Student: The target is the melibiose operon regulatory protein from Eubacteriales, or possibly one domain of it.

Target sequence: MSKSYFLRLFRRYMGTTPYNYLVNFRITQAKELLVLTDHSVSEIAQKVGFGDASNFSTRFAKATGQSPLQYRKSALKPVEGAR

Starting nanobody sequence: QVQLQESGGGLVQAGGSLRLSCAASGRIDSSYIIGWFRKAPGKEREFVAAIRLSDDKTYYADSVKGRFAFSRDNAKNTVYLQMNSLKPEDTAVYYCVAIGFPPPGSSLPLPLVYWGQGTQVTVSS

Tutor: All the structures and binding outcomes here are computational estimates, and none has been measured.

Student: Numbering sequentially along each chain, the first design is Gly105Asn/Pro109Thr/Val113Ile/Tyr114Asn, in the nanobody's CDR3. Gly105 grazes target Asn24, and Pro109 grazes target Thr64 and Tyr71. Val113 rests on target Leu76 and makes a backbone hydrogen bond with target Val79, which Tyr114 also touches. Which way does predicted affinity move?

Tutor: Sharply downward. No reliable pose emerges, so no single swap can be blamed. The starting nanobody remains the parent sequence.

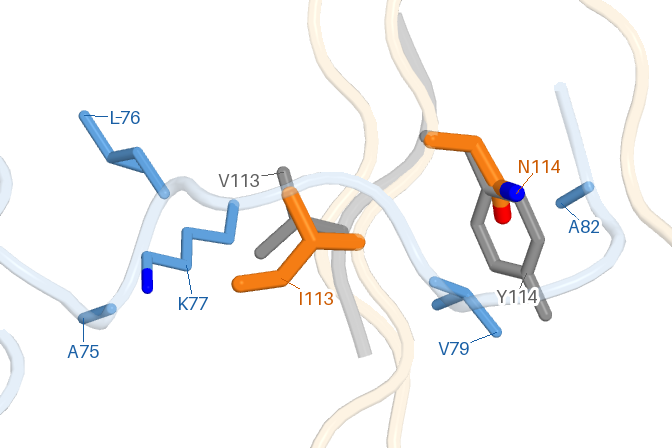
Val113Ile/Tyr114Asn overlaid on the parent's pose near target Leu76 and Val79, with old side chains gray, new ones orange and target residues blue. Only one of the repeated predictions is pictured each time, with dashes for its possible hydrogen bonds; the discussion ignores those that don't recur across predictions.

Student: Phe101, in CDR3, lies against target Lys31, Glu32 and Val35. True or false: Phe101Leu is predicted to bind less tightly than the parent sequence.

Tutor: True, much less tightly, and its placement is uncertain. Leucine is still hydrophobic, but probably cannot replace the ring's broad face against this helix.

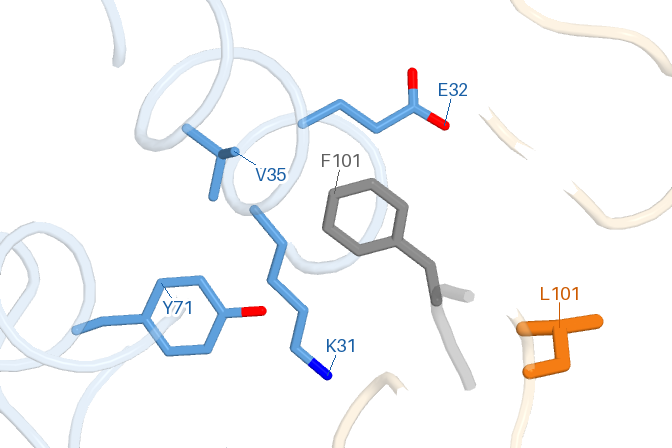
Phe101Leu overlaid on the parent's pose, with target Lys31, Glu32 and Val35.

Student: How is predicted binding affected by Val113Gly, at the residue touching target Leu76 and Val79?

Tutor: Very negatively, again without a dependable pose. Glycine can still form backbone hydrogen bonds, but it removes the side chain beside target Leu76 and may loosen the loop.

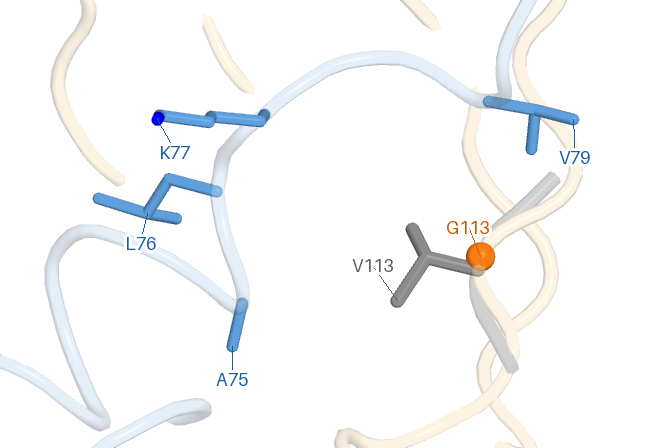
Val113Gly with target Ala75, Leu76, Lys77 and Val79.

Student: Ile33 in CDR1 and Tyr59 in CDR2 both touch target Leu36 and Glu32, with Tyr59 hydrogen-bonding to the latter. Pro104 in CDR3 brushes target Asn24 and Thr28. Does Ile33Lys/Tyr59Met/Pro104Tyr do anything to predicted binding?

Tutor: Yes, it weakens it, and the model cannot place the nanobody confidently. A charge beside target Leu36 or the missing tyrosine hydroxyl could be costly, but the swaps aren't separated.

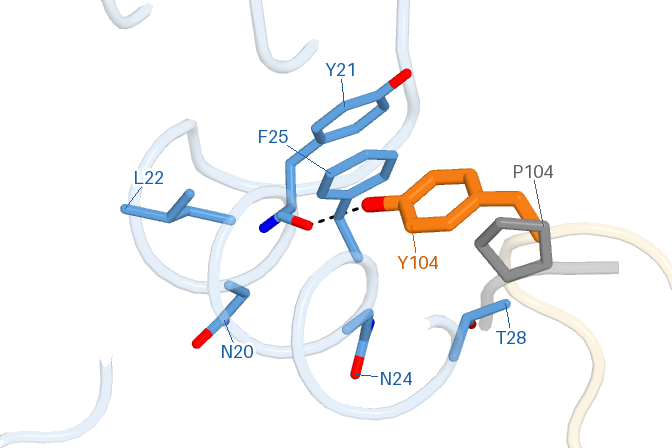
Pro104Tyr with target Tyr21, Asn24, Phe25 and Thr28.

Student: Which direction does predicted affinity take with Ile33Trp alone, at that contact with target Glu32 and Leu36?

Tutor: Upward. Tryptophan meets the same residues, and its larger ring probably covers them more fully. Binder Tyr59 also reaches target Leu33, while binder Ile99 eases off target Leu76. This becomes the parent sequence.

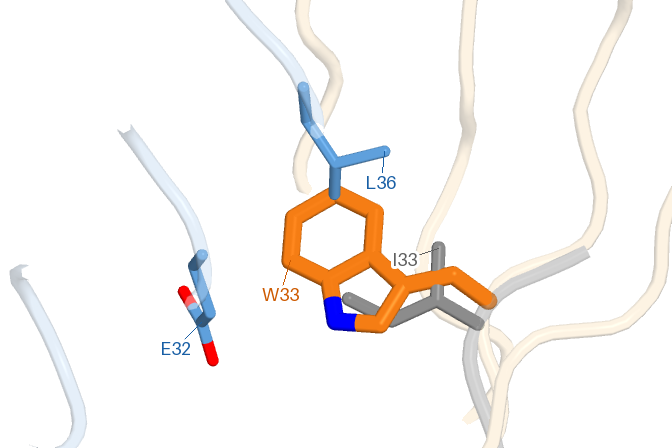
Ile33Trp with target Glu32 and Leu36.

Student: In CDR3, Ser106 has no lasting contact, Leu110 lies against target Tyr71, Ser74 and Ala75, and Val113 still meets target Leu76 and Val79. True or false: Ser106Phe/Leu110Val/Val113Asp should bind less tightly.

Tutor: True, by the prediction. The pose shifts, none of the new residues holds a contact, and binder Pro111 and Leu112 lose their partners too. Aspartate may sit poorly beside target Leu76, though it isn't tested alone.

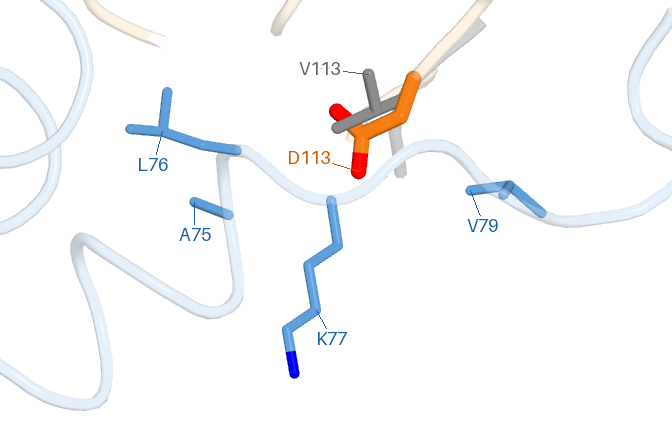
Val113Asp with target Ala75, Leu76, Lys77 and Val79.

Student: Ile99, in CDR3, only skims target Val35, Leu36 and Leu76. How is modelled binding affected by Ile99Met?

Tutor: Negatively. Methionine settles against target Leu36, so the contacts don't explain the decline. Perhaps branched isoleucine supports the loop's base better.

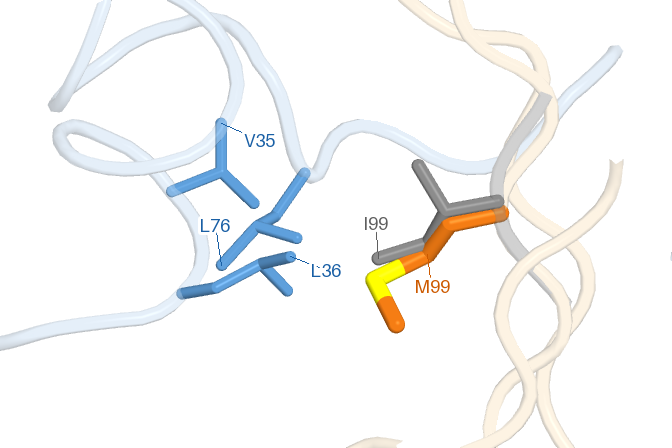
Ile99Met with target Val35, Leu36 and Leu76.

Student: Within CDR3, Gly100 and Pro103 have no stable contacts, Pro104 brushes target Thr28, and Leu110 rests against target Tyr71, Ser74 and Ala75. Does Gly100Asn/Pro103Phe/Pro104Gly/Leu110Gly do anything to predicted binding?

Tutor: Yes, it strengthens it, and all four swaps enter the parent sequence. Phe103 lies against target Tyr21, Asn24 and Phe25, while Gly104's backbone hydrogen-bonds to target Asn24, Thr28 and Lys31. Binder Pro102's backbone also bonds to target Lys31, and Trp33 to target Glu32.

Asn100 makes no steady contact, Gly110 just grazes target Tyr71, and binder residues 112 to 114 release target Val79. Replacing the prolines plausibly lets the loop fit the helix, but the credit belongs to the set.

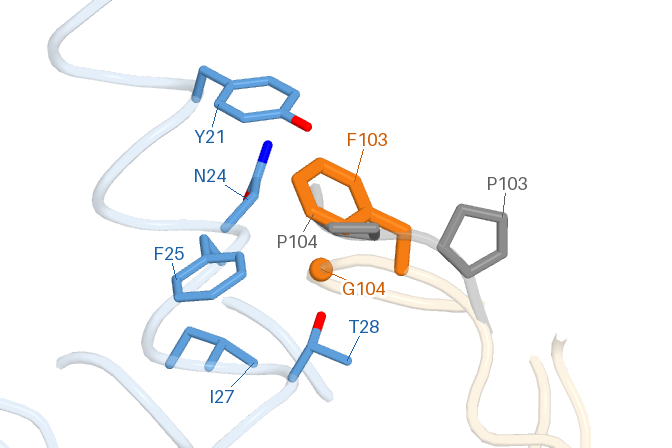
Pro103Phe/Pro104Gly, with the old binder overlaid on the new pose, beside target Tyr21, Asn24, Phe25 and Thr28.

Student: Phe101 now spans target Lys31, Glu32, Val35 and Leu36, and Phe103 has its new patch. Ser106 skims target Lys31 and Ala63, and Tyr114 is free. Where does predicted affinity go with Phe101Leu/Phe103Leu/Ser106Leu/Tyr114Trp?

Tutor: Downward. Leu101 keeps only target Glu32 and Val35, Leu103 leaves the aromatic patch, and Leu106 holds nothing. Trp114 reaches target Val79 and binder Lys57 forms a salt bridge with target Glu32, but these apparently cannot offset the missing rings.

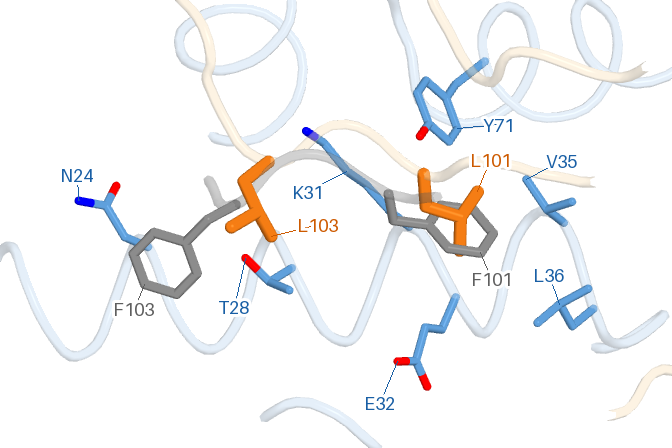
Phe101Leu/Phe103Leu with target Asn24, Lys31, Glu32, Val35 and Leu36.

Student: Trp33 covers target Glu32 and Leu36 and hydrogen-bonds to the glutamate. True or false: reverting it with Trp33Ile is predicted to loosen binding.

Tutor: True. Isoleucine touches both residues but cannot donate that bond. Binder Tyr59 bonds to target Glu32 instead, yet loses target Leu33, and Phe101 loses target Leu36. Tryptophan's bulk and ring NH both seem useful.

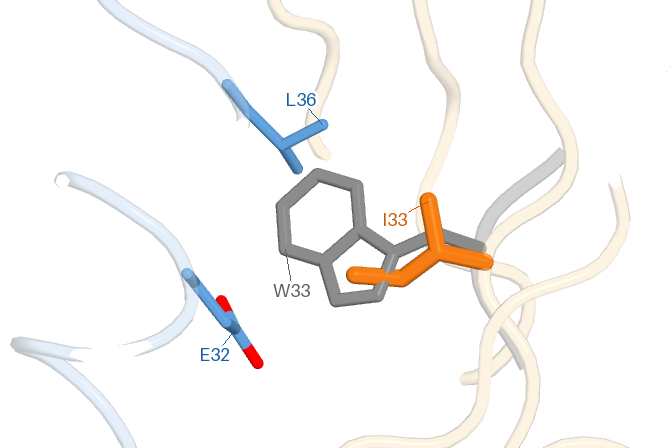
Trp33Ile with target Glu32 and Leu36.

Student: Ser30 in CDR1 has no steady partner, Ser106 skims target Lys31 and Ala63, and Val113 now only brushes target Ala75 and Leu76. How is predicted binding affected by Ser30Asp/Ser106Glu/Val113Gln?

Tutor: Positively, making this the parent sequence. Gln113 hydrogen-bonds to the backbone of target Ala75 and Lys77 and rests against target Leu76 and Lys77. In the binder's framework, Arg45 engages target Lys77 and Val79, and Phe37 reaches target Leu36. Asp30 and Glu106 make little or no contact, so glutamine's amide is the likeliest contributor, though it isn't isolated.

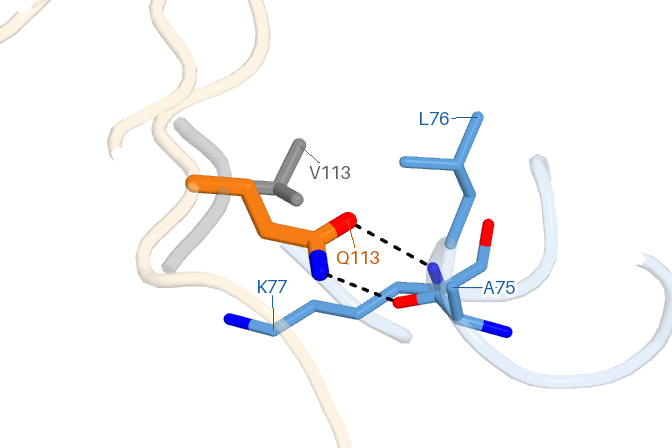
Val113Gln with target Ala75, Leu76 and Lys77.

Student: Tyr59 now touches target Leu33 and Thr37, Phe101 still spans target Lys31, Glu32, Val35 and Leu36, and Pro109 is free. Does Tyr59Trp/Phe101Ile/Pro109Asn change predicted binding at all?

Tutor: Yes, it weakens it greatly. Trp59 keeps the tyrosine's partners and Asn109 stays free, but Ile101 loses target Val35 and Leu36. That lost hydrophobic cover is the main suspect, consistent with Phe101Leu.

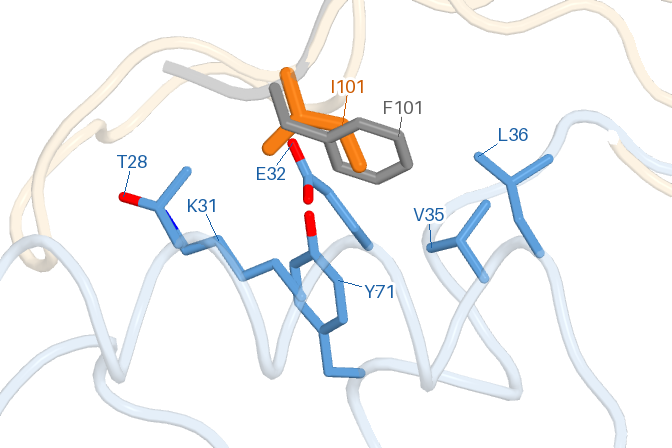
Phe101Ile with target Lys31, Glu32, Val35 and Leu36.

Student: Pro102's backbone bonds to target Lys31, Gly104's to target Asn24, Thr28 and Lys31, and Gln113's side chain to target Ala75 and Lys77. Which way does expected affinity move with Pro102Arg/Gly104Val/Gln113Leu?

Tutor: Downward. The pose shifts and those bonds disappear. Arg102 and Val104 merely brush the helix, Leu113 rests on target Ala75, and binder Arg45 lets go. New backbone bonds from binder Phe101 and Gly110 evidently don't compensate, though the blame can't be divided.

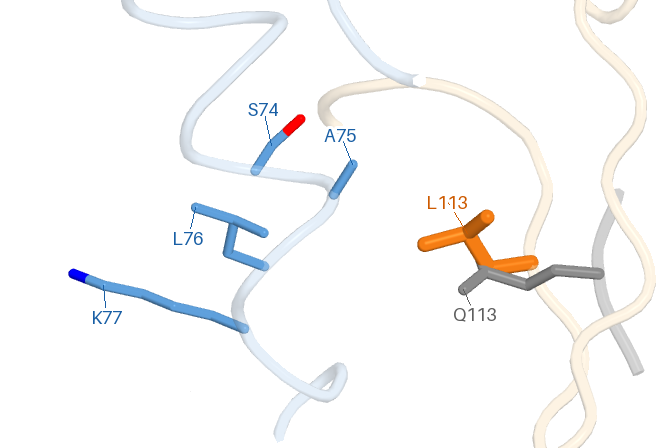
Gln113Leu with target Ser74, Ala75, Leu76 and Lys77.

Student: True or false: Gly104Ile alone, at the residue bonded to target Asn24, Thr28 and Lys31, should bind less tightly.

Tutor: True, in the model. Ile104 has no lasting contact, and binder Pro102 also loses its bond to target Lys31. Glycine probably permits a close approach or backbone bend that a branched side chain prevents.

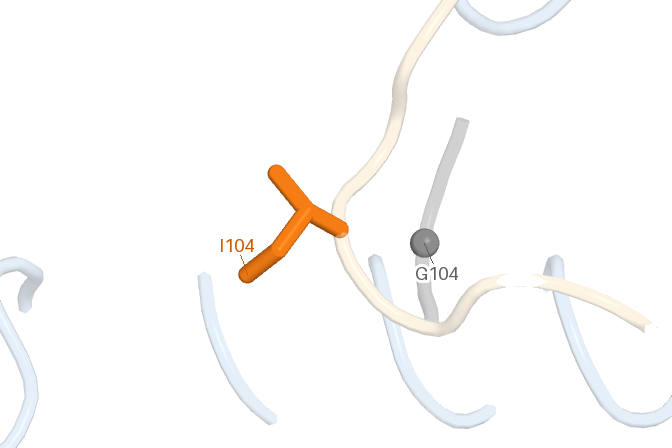
Gly104Ile, with the old binder overlaid on the new pose and no target residue near enough to draw.

Student: How is predicted binding affected by Phe101Tyr, which adds a hydroxyl to the ring against target Lys31, Glu32, Val35 and Leu36?

Tutor: Very negatively. Tyr101 hydrogen-bonds to target Lys31's backbone but loses target Val35 and Leu36. Binder Trp33 and Pro102 lose their hydrogen bonds as well. The hydroxyl seems to displace the ring from a snug, nonpolar site.

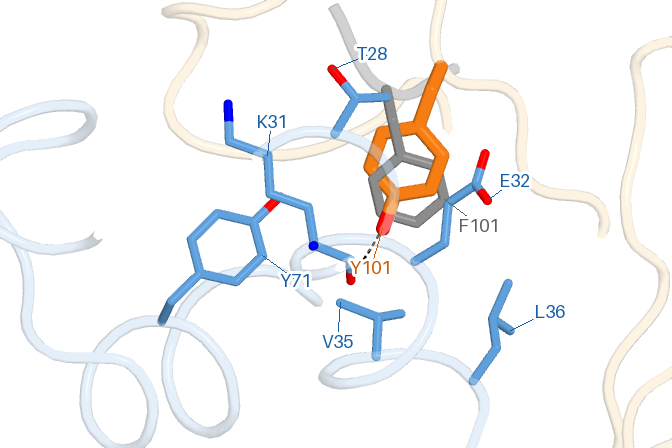
Phe101Tyr with target Lys31, Glu32, Val35 and Leu36.

Student: In CDR2, Ala50 touches target Leu36, and Tyr59 touches target Leu33 and Thr37. Pro102 bonds to target Lys31, and Phe103 meets target Tyr21, Asn24 and Phe25. Does Ala50Tyr/Tyr59Phe/Pro102Leu/Phe103Ile do anything to computed binding?

Tutor: Yes, it weakens it severely. Tyr50 retains target Leu36 and Leu102 meets target Thr28, but Phe59 and Ile103 lose contact. Binder Gly104's bonds to target Thr28 and Lys31 also vanish, suggesting that the combined swaps unseat the loop.

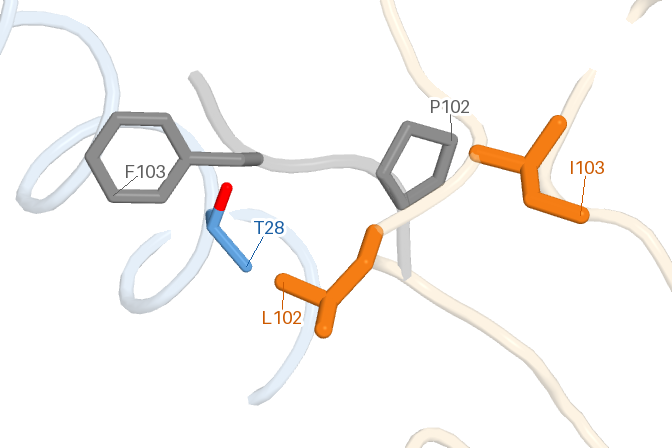
Pro102Leu/Phe103Ile, with the old binder overlaid on the new pose, near target Thr28.

Student: Ile99 skims target Val35, Leu36 and Leu76, and Gly105 skims target Asn24, Ile27, Ala63 and Thr64. Pro111 rests on target Ala75, and Gln113 bonds to target Ala75 and Lys77. Where does predicted affinity go with Ile99Met/Gly105Glu/Pro111Phe/Gln113Glu?

Tutor: Steeply downward, with no trustworthy pose. Charged glutamate cannot donate hydrogen bonds to backbone carbonyls as glutamine can, but that is only one candidate, and Ile99Met is already unfavorable alone.

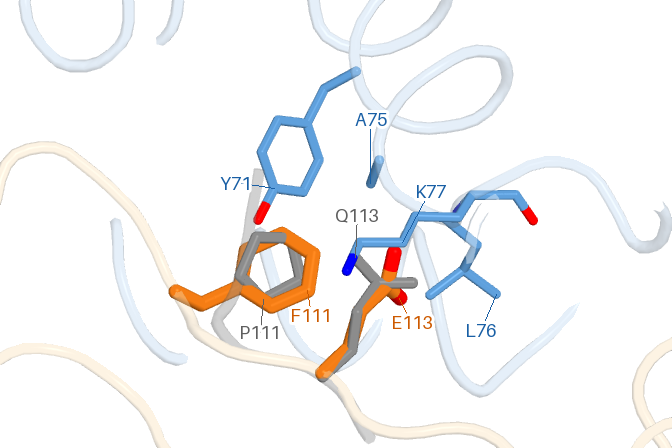
Pro111Phe/Gln113Glu overlaid on the parent's pose, with target Tyr71, Ala75, Leu76 and Lys77.

Student: Phe103 and Gly104 hold the target helix around Asn24, and Pro111 touches target Ala75. True or false: Phe103Asn/Gly104Lys/Pro111Gly is predicted to bind less tightly.

Tutor: True, far less tightly. Asn103 hydrogen-bonds to target Lys31 and Ala63, Lys104's backbone bonds to target Thr64, and Gly111 loses contact. The loop finds new polar partners, but they seem a poor exchange for the aromatic patch and the earlier bonds.

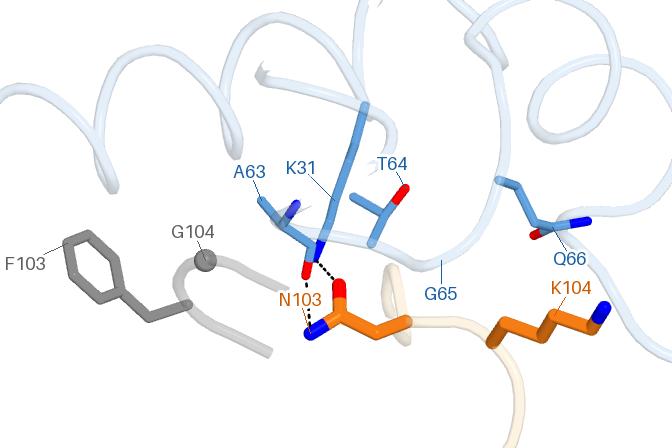
Phe103Asn/Gly104Lys, with the old binder overlaid on the new pose, beside target Lys31, Ala63, Thr64 and Gln66.

Student: Which design is best overall?

Tutor: The one carrying Ser30Asp/Ile33Trp/Gly100Asn/Pro103Phe/Pro104Gly/Ser106Glu/Leu110Gly/Val113Gln. It has a confidently modelled interface and is predicted to bind far better than the starting nanobody.

Its sequence: QVQLQESGGGLVQAGGSLRLSCAASGRIDDSYWIGWFRKAPGKEREFVAAIRLSDDKTYYADSVKGRFAFSRDNAKNTVYLQMNSLKPEDTAVYYCVAINFPFGGESLPGPLQYWGQGTQVTVSS

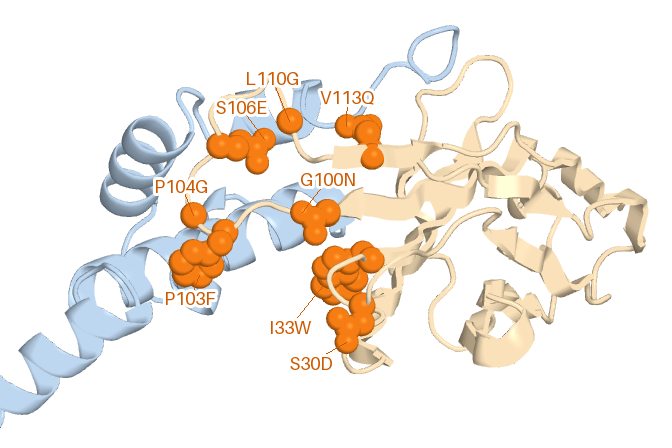
The whole final complex, with the target pale blue, the binder pale orange and side chains that differ from the start as orange spheres.

Student: So what does this target want from a binder?

Tutor: The predictions favor hydrophobic cover over the target helix from Lys31 to Leu36. Single swaps support tryptophan at binder position 33, where it can also bond to target Glu32, and phenylalanine at 101. Binder Phe37, Phe47 and Ala50 help surround target Leu36. Glycine is favored at 104, letting the backbone bond to target Asn24, Thr28 and Lys31.

With evidence only from combined swaps, they also favor phenylalanine at 103, against target Tyr21 and Phe25, and glutamine at 113, bonding to the target backbone on either side of Leu76.

They argue against smaller aliphatic residues or a hydroxyl at 101, branched side chains at 104, methionine at 99 and glycine at 113, and less directly against acids at 113. A new contact is seldom favored when it displaces the aromatic rings or the loop's backbone bonds.